The target is an archaeal ArnR1-like winged helix-turn-helix domain-containing protein.

Target sequence: MQQRDRIYLVKDVLTRLVEQGELNQSTLVLYCRLNLTKHKEILDEMERNDFITKDESFNGKKLIITYNITENGIKFYKEILEPYEKFFPRKKIQE

Starting nanobody, numbered sequentially along the chain: EVQLQASGGGLVQAGGSLRLSCAASGRTSSILIVAWFRQAPGKEREFVTAIIWSKNSTSYTDSVKGRFTISRDNAKNTVYLEMNSLKPEDTAVYYCATLTESVADTENWLGNFQYWGQGTQVTVSS

Predicted structure:
């Protein structure tokens, strides 16, 4: 598999936010193995569909970006993504 | 693409005030952050202030806190820099710039501004 299918990428993001609540951008990128230049579009789509929210703010000179899951995101995760991967598990063999 | 037009510079006596404008055009719905930078002769360009477009969250370099105020007018797609209590050391060419997408490195966000206006000269005489 050359790269992670879109549905599993979305599920990975929502899984971490369900488990952790709010995550800053650096932690989300690390935990979900994101490349923000490549994956910006899918994160924007998730925000547009009200699955997640993104908050940008300043703390002094530091830019802080955090992500949260919404009620719609939790519902999508539990009712669609979990059953989907249970029936269509991602391949365990990756070379 | 975003185009930026900075204006409002000029010559002013120390203690005086100026208001700079940064008018944005093009794909302005994609703007996340607007910032002002300045460059004095013989010095490197430095950060002055920034505002997050969607909210009134602002950041200022220490030397301008309490004297400069950044604000926005969403209806006009314009950001303002109100400069009060001006000092000769504020003399510089002032540039506005935008950051239009999420940054991969929030600790080095100042290096990720994509679109830059032409500068406007501010000169503060003693």
């Amino acid at each position: 598999m050359q790269q992670r299918d879109r549905i599993y990428l979305v599920k990975d993001v929502l899984t971490r936010l369900v488990e952790q609540g709010e995550l800053n951008q650096s932690t989300l990128v690390l935990y979900c193995r994101l490349n923000l230049t490549k994956h910006k579009e899918i994160l924007d789509e998730m925000e547009r569909n009200d699955f997640i929210t993104k908050d940008e703010s300043f703390n002094g000179k530091k830019l802080i970006i955090t992500y949260n899951i919404t009620e719609n995101g939790i519902k999508f995760y539990k009712e669609i993504l979990e059953p989907y991967e249970k029936f269509f598990p991602r391949k365990k063999i990756q070379e | 693409e975003v185009q930026l037009q900075a204006s409002g510079g000029g010559l002013v006596q120390a203690g005086g005030s100026l208001r700079l404008s940064c008018a944005a055009s093009g794909r302005t719905s994609s703007i996340l952050i607007v910032a002002w930078f300045r460059q004095a002769p013989g010095k490197e360009r430095e950060f002055v202030t920034a505002i997050i477009w969607s909210k009134n969250s602002t950041s200022y370099t220490d030397s301008v806190k309490g004297r400069f105020t950044i604000s926005r007018d969403n209806a006009k797609n314009t950001v303002y820099l109100e400069m009060n209590s001006l000092k000769p050391e504020d003399t510089a060419v002032y540039y506005c710039a935008t950051l239009t997408e999420s940054v991969a490195d929030t600790e080095n966000w100042l290096g990720n501004f994509q679109y830059w206006g032409q500068g406007t000269q501010v000169t503060v005489s003693s």

Nothing here is measured in a lab: every structure and every outcome is a computer prediction.

## Variant 1

Q: What do Ile52Gln, Ser59Asp and Ser102Thr do to the starting nanobody, our template?

A: Computed binding goes down, with no reliable pose. In the template's CDR2 loop, Ile52 rests against target Glu56, Ser57 and Phe58, while Ser59 touches Phe58 and hydrogen-bonds to the Gly60 backbone. Ser102, in CDR3, bonds to target Lys54. Extra polarity beside the aromatic ring may be costly, but no substitution is isolated.

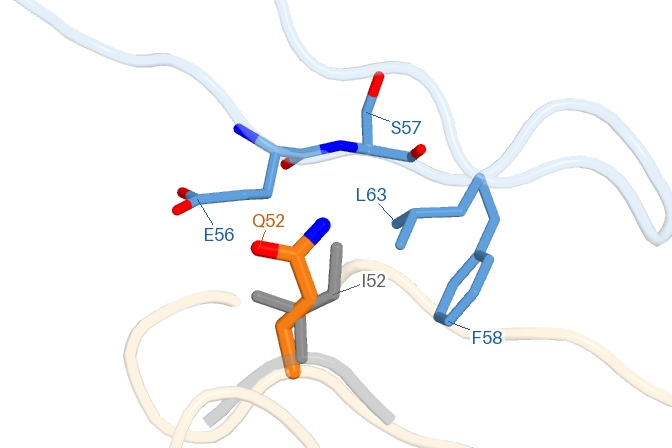
Ile52Gln overlaid on the template pose near target Glu56, Ser57 and Phe58, with the old side chain gray, the new orange and target residues blue. Dashes in these pictures mark polar contacts in a single prediction; only those that persist from model to model count as bonds in the text.

## Variant 2

Q: How do Ile52His, Lys55Tyr and Glu107Asp fare?

A: The modelled interface deteriorates sharply, leaving the pose uncertain. Binder Lys55 normally forms a salt bridge with target Asp55 and a hydrogen bond to the Glu56 backbone. Tyrosine cannot supply that charge, and histidine may fit poorly in Ile52's place. Glu107 has no stable contact to lose.

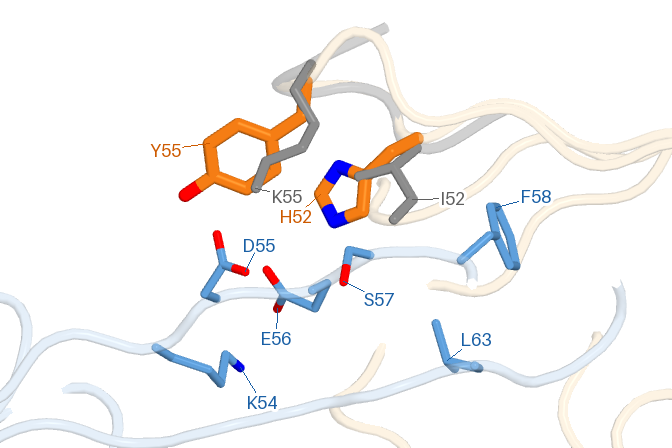
Ile52His and Lys55Tyr overlaid on the template pose near target Asp55, Glu56 and Phe58.

## Variant 3

Q: What about Glu101Leu, Ala104Gly and Trp109Tyr in CDR3?

A: The set is predicted to be severely damaging, and no dependable pose emerges. Template Glu101 only grazes target Lys40, as Ala104 does Gln25 and Leu36. Trp109, however, covers target Phe58 and Leu63 and bonds to the Lys61 backbone, making its smaller replacement a plausible culprit.

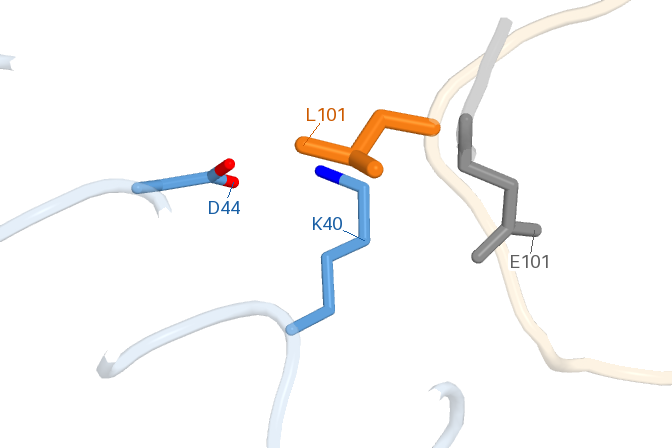
Glu101Leu overlaid on the template pose near target Lys40 and Asp44.

## Variant 4

Q: What happens with Ser57Ala in the binder's CDR2?

A: It is predicted to be tolerated. Serine's hydrogen bond to the target Phe58 backbone gives way to a faint touch, and framework Asp62 loses its salt bridge with target Lys61. Neither link seems essential here, and the template stays.

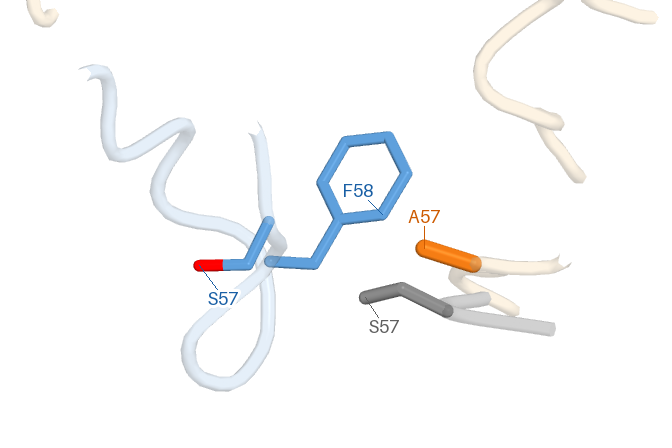
Ser57Ala beside target Ser57 and Phe58.

## Variant 5

Q: Does Thr106Asn in CDR3 make a difference?

A: Computed binding holds level. Threonine sits against target Ile65, whereas the more polar asparagine just brushes Leu63 and Ile64. That packing apparently contributes little in this template, which is kept.

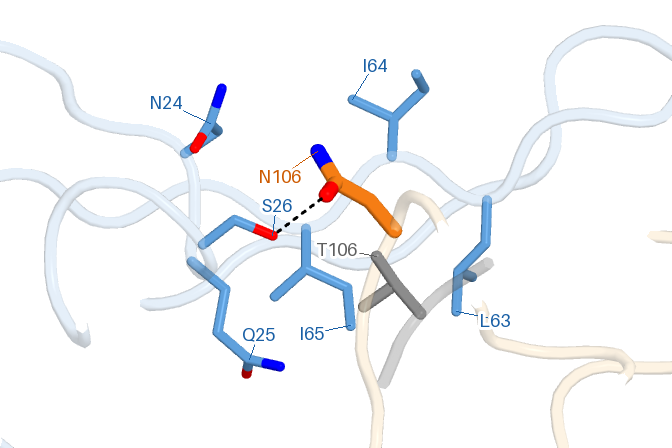
Thr106Asn near target Leu63, Ile64 and Ile65.

## Variant 6

Q: How does the template take Thr58Ser, Val103Ile and Glu107Tyr?

A: The combination is computed to be unfavorable, with no trustworthy pose. Binder Thr58 hardly meets target Phe58, Glu107 lacks a steady partner, and Val103 bonds to target Gln25 through its backbone, which isoleucine shares. These contacts do not explain the decline.

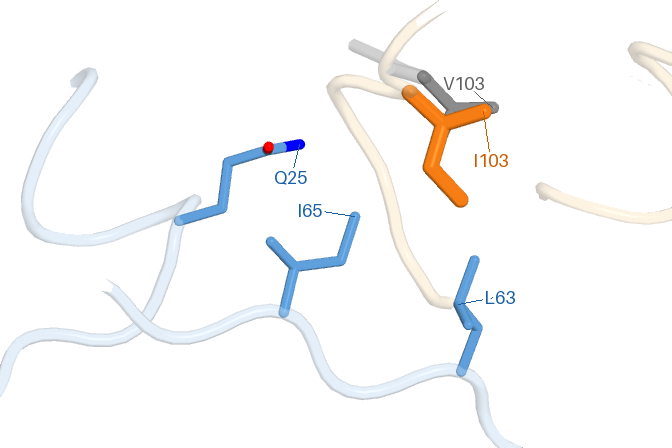
Val103Ile overlaid on the template pose near target Gln25, Leu63 and Ile65.

## Variant 7

Q: What comes of Ser102His?

A: The modelled interface is essentially unchanged. Histidine keeps a hydrogen bond to target Lys54 and lays its ring against Lys40 and Lys54. The added contact brings no clear gain, so serine remains.

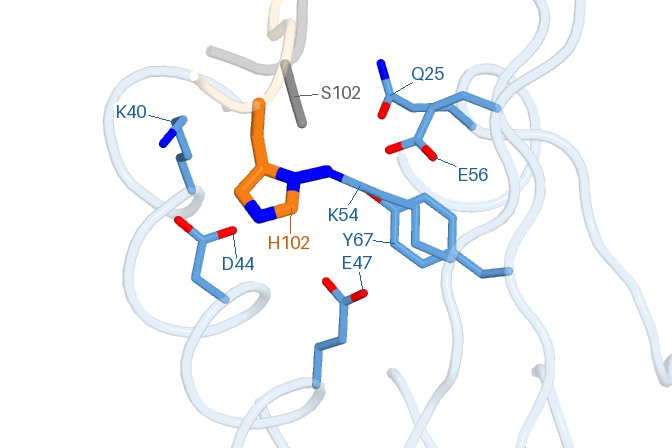
Ser102His near target Lys40, Asp44 and Lys54.

## Variant 8

Q: What is the effect of Ile52Arg, Ser57Thr and Ala104Met?

A: They are expected to reduce affinity greatly, and the pose becomes unreliable. All three add bulk. Arginine also puts a long, charged chain where Ile52 fits against the target's Glu56–Phe58 strand, a possible mismatch that is not tested separately.

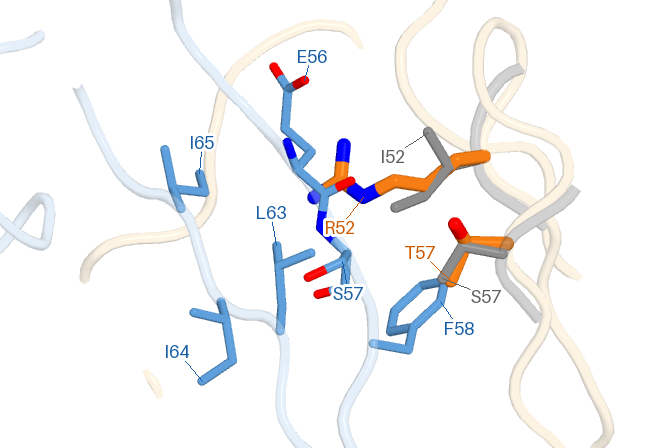
Ile52Arg and Ser57Thr overlaid on the template pose near target Glu56, Ser57 and Phe58.

## Variant 9

Q: How does Thr58Tyr in the binder's CDR2 play out?

A: It is computed to be neutral and is not adopted. Threonine skims target Phe58, and the much larger tyrosine only skims Phe58 and Gly60, suggesting a position on the fringe of the interface.

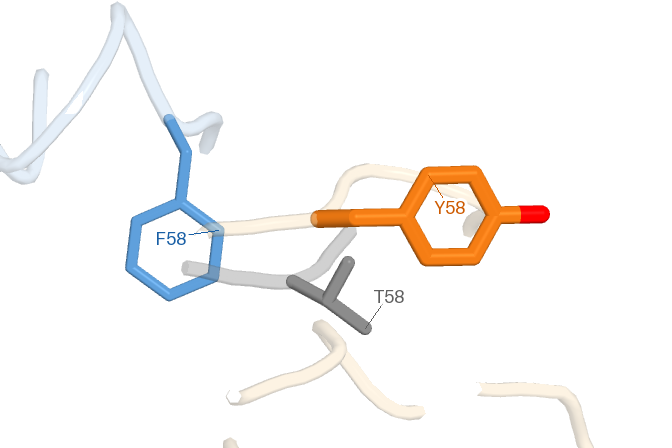
Thr58Tyr near target Phe58.

## Variant 10

Q: And Ala50Asn, also in CDR2?

A: Computed binding drops steeply, with no convincing pose. Ala50's methyl group lies against target Phe58. Asparagine is larger and polar, so it probably crowds the ring or buries an amide without partners. This time one substitution accounts for the whole loss.

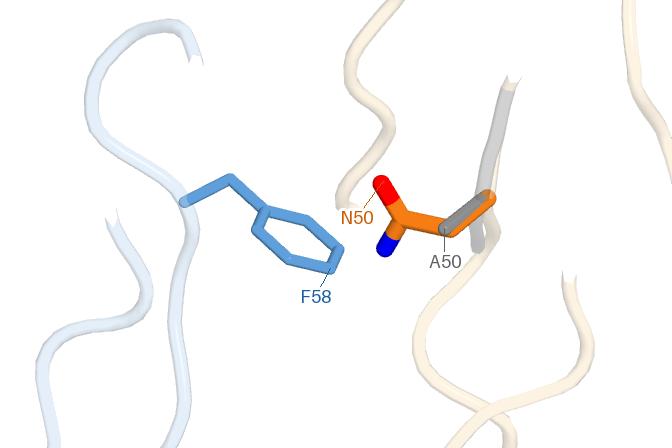
Ala50Asn overlaid on the template pose beside target Phe58.

## Variant 11

Q: What does Glu107Asp do alone?

A: It is predicted to be tolerated, and the template stands. Glutamate has no lasting contact, and the shorter aspartate merely grazes target Lys62. This points toward Ile52His, Lys55Tyr or both as the trouble in variant 2.

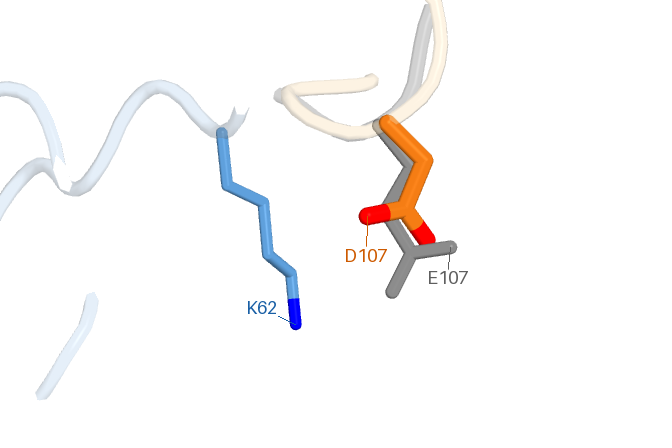
Glu107Asp near target Lys62.

## Variant 12

Q: What follows from Ser102Ala, Val103Ile and Thr106Leu?

A: Predicted affinity stays about the same, so none is carried forward. Ala102 gives up the bond to target Lys54 and just brushes Lys40. Ile103 keeps the backbone bond to target Gln25, and Leu106 preserves the packing on Ile65. This stretch of CDR3 seems forgiving in the current pose.

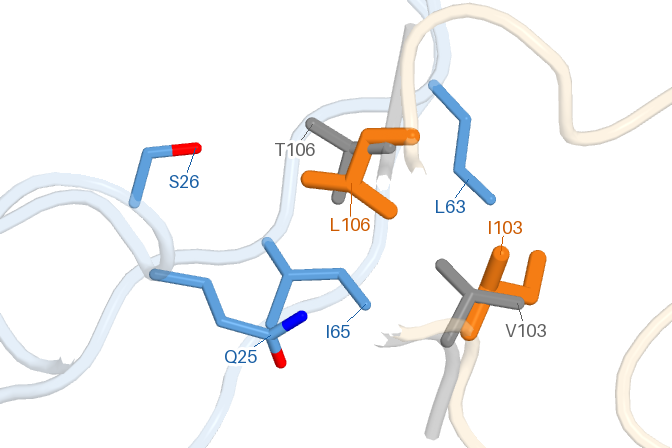
Val103Ile and Thr106Leu near target Gln25, Leu63 and Ile65.

## Variant 13

Q: Where do Ile52Phe, Ser57Leu and Ser59Gln take the binder?

A: The modelled interface deteriorates badly, and no pose is credible. All three original residues contact target Phe58, and every replacement is bigger. Overcrowding around the ring is a reasonable inference, though the blame cannot be divided.

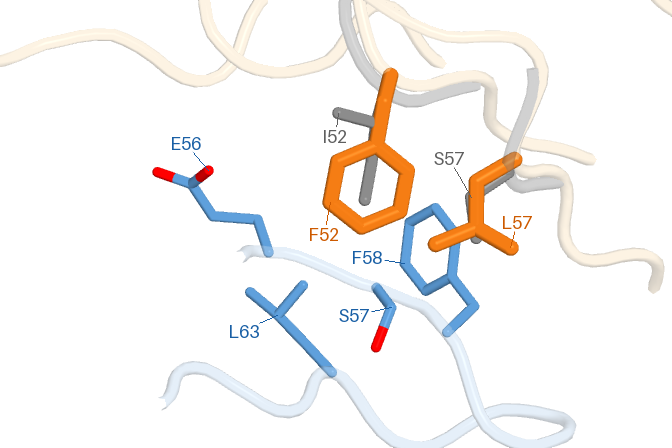
Ile52Phe and Ser57Leu overlaid on the template pose near target Glu56, Ser57 and Phe58.

## Variant 14

Q: What do Glu101Lys, Ser102Thr and Ala104Val do together?

A: They are predicted to be advantageous, and this variant becomes the template. Where Ser102 bonded to target Lys54, Thr102 does so through its backbone, while also leaning on Lys40 and hydrogen-bonding to Asp44. Val104 turns a light touch on target Gln25 into a backbone bond, and Lys101 loses glutamate's faint contact with Lys40.

Binder Val103, which previously bonded to Gln25, now lies against target Leu36, Lys40 and Leu43, and binder Lys55 gains packing on target Ser57. CDR3 appears to reseat against the helix bearing Lys40 and Asp44, but no single substitution can be credited.

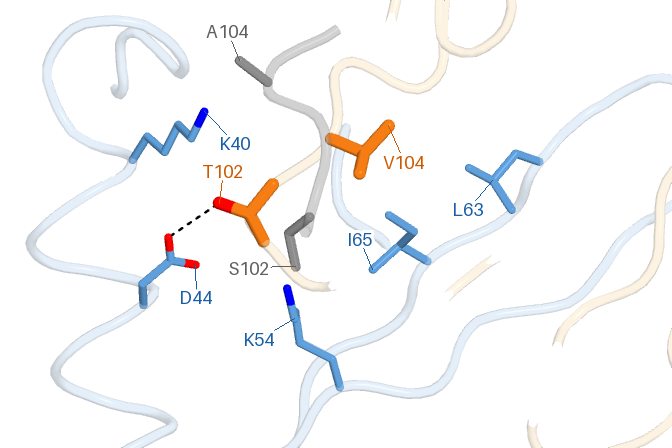
Ser102Thr and Ala104Val near target Lys40, Asp44 and Lys54, with the old binder overlaid on the new pose.

## Variant 15

Q: How does this template respond to Val103Thr?

A: The substitution is expected to enhance affinity greatly, and it joins the template. Threonine resembles valine in shape but swaps a methyl for a hydroxyl. It keeps the packing on target Lys40 and Leu43 and adds side-chain and backbone hydrogen bonds to Asp44, a likely source of the gain. Binder Asp105 takes over the contact with target Leu36, and Thr106 gains bonds to Gln25.

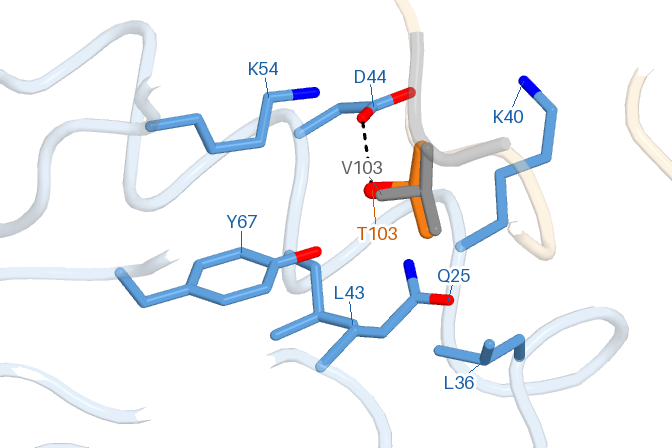
Val103Thr near target Lys40, Leu43 and Asp44.

## Variant 16

Q: What happens next door with Thr102Leu?

A: It is computed to be highly unfavorable, leaving no reliable pose. Template Thr102 hydrogen-bonds to target Lys40 and Asp44 and, through its backbone, to Lys54. Leucine removes the hydroxyl and adds nonpolar bulk among charged residues. Since the starting design accepted histidine or alanine here, the reseated loop seems more demanding.

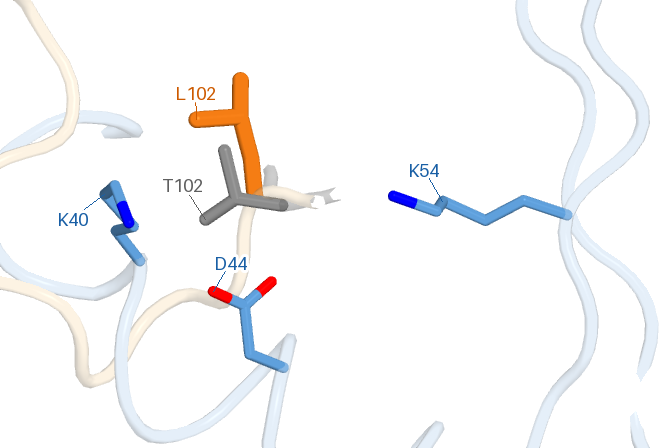
Thr102Leu overlaid on the template pose near target Lys40, Asp44 and Lys54.

## Variant 17

Q: What does Thr106Leu do in this template?

A: Computed binding goes down. Leucine still packs against target Leu63 and Ile65 but loses threonine's side-chain and backbone bonds to Gln25. Other contacts shuffle, with binder Thr102 losing its bond to target Lys40 and Asp62 its salt bridge to Lys61. Variant 12 probably tolerated leucine because Thr106 had no Gln25 bonds to lose in that template.

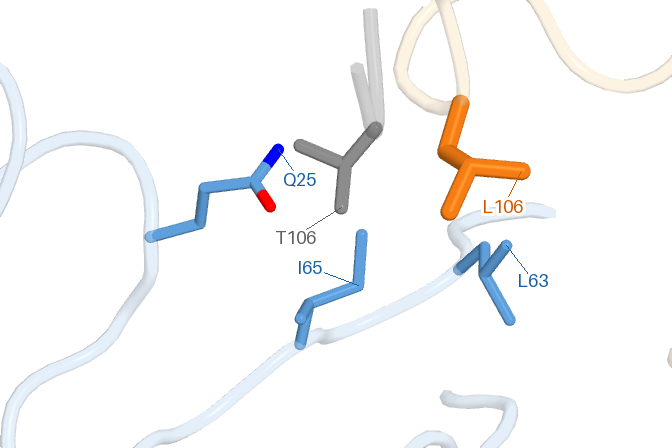
Thr106Leu near target Gln25, Leu63 and Ile65.

## What the target wants

The best design is variant 15, carrying Glu101Lys, Ser102Thr, Val103Thr and Ala104Val. Its predicted binding is far better than the start's, although the modelled interface is only moderately certain.

Final sequence: EVQLQASGGGLVQAGGSLRLSCAASGRTSSILIVAWFRQAPGKEREFVTAIIWSKNSTSYTDSVKGRFTISRDNAKNTVYLEMNSLKPEDTAVYYCATLTKTTVDTENWLGNFQYWGQGTQVTVSS

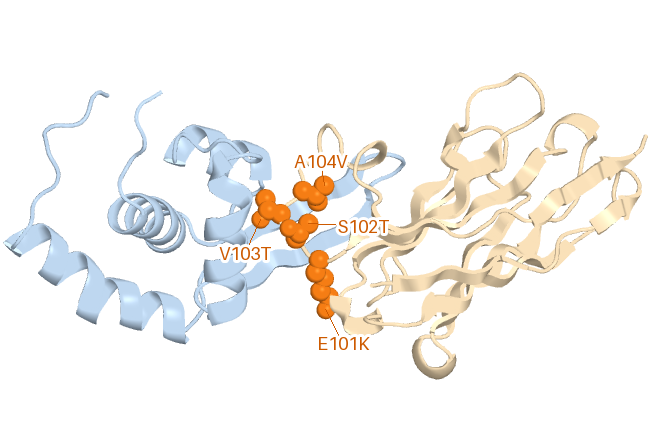
The whole final complex, with the target pale blue, the binder pale orange and the changed side chains as orange spheres.

The predictions favor a snug, largely nonpolar seat for target Phe58, built from binder Ile33, Ala50, Ile52 and Trp109, with Ile33 and Trp109 also covering target Leu63. Alongside, small serines at binder positions 57 and 59 bond to the target backbone, and Lys55 pairs with target Asp55. Every variant replacing Ile52 scores worse, though always with other substitutions present.

In CDR3, they favor compact side chains that both pack and hydrogen-bond: Thr102 and Thr103 against target Lys40 and Asp44, and Thr106 between Gln25 and the Leu63–Ile65 patch. Binder positions 58 and 107 look less important. The predictions argue against enlarging the residues that cradle Phe58, especially placing asparagine at 50, and against leucine at 102 or 106 once those threonines have found their polar partners.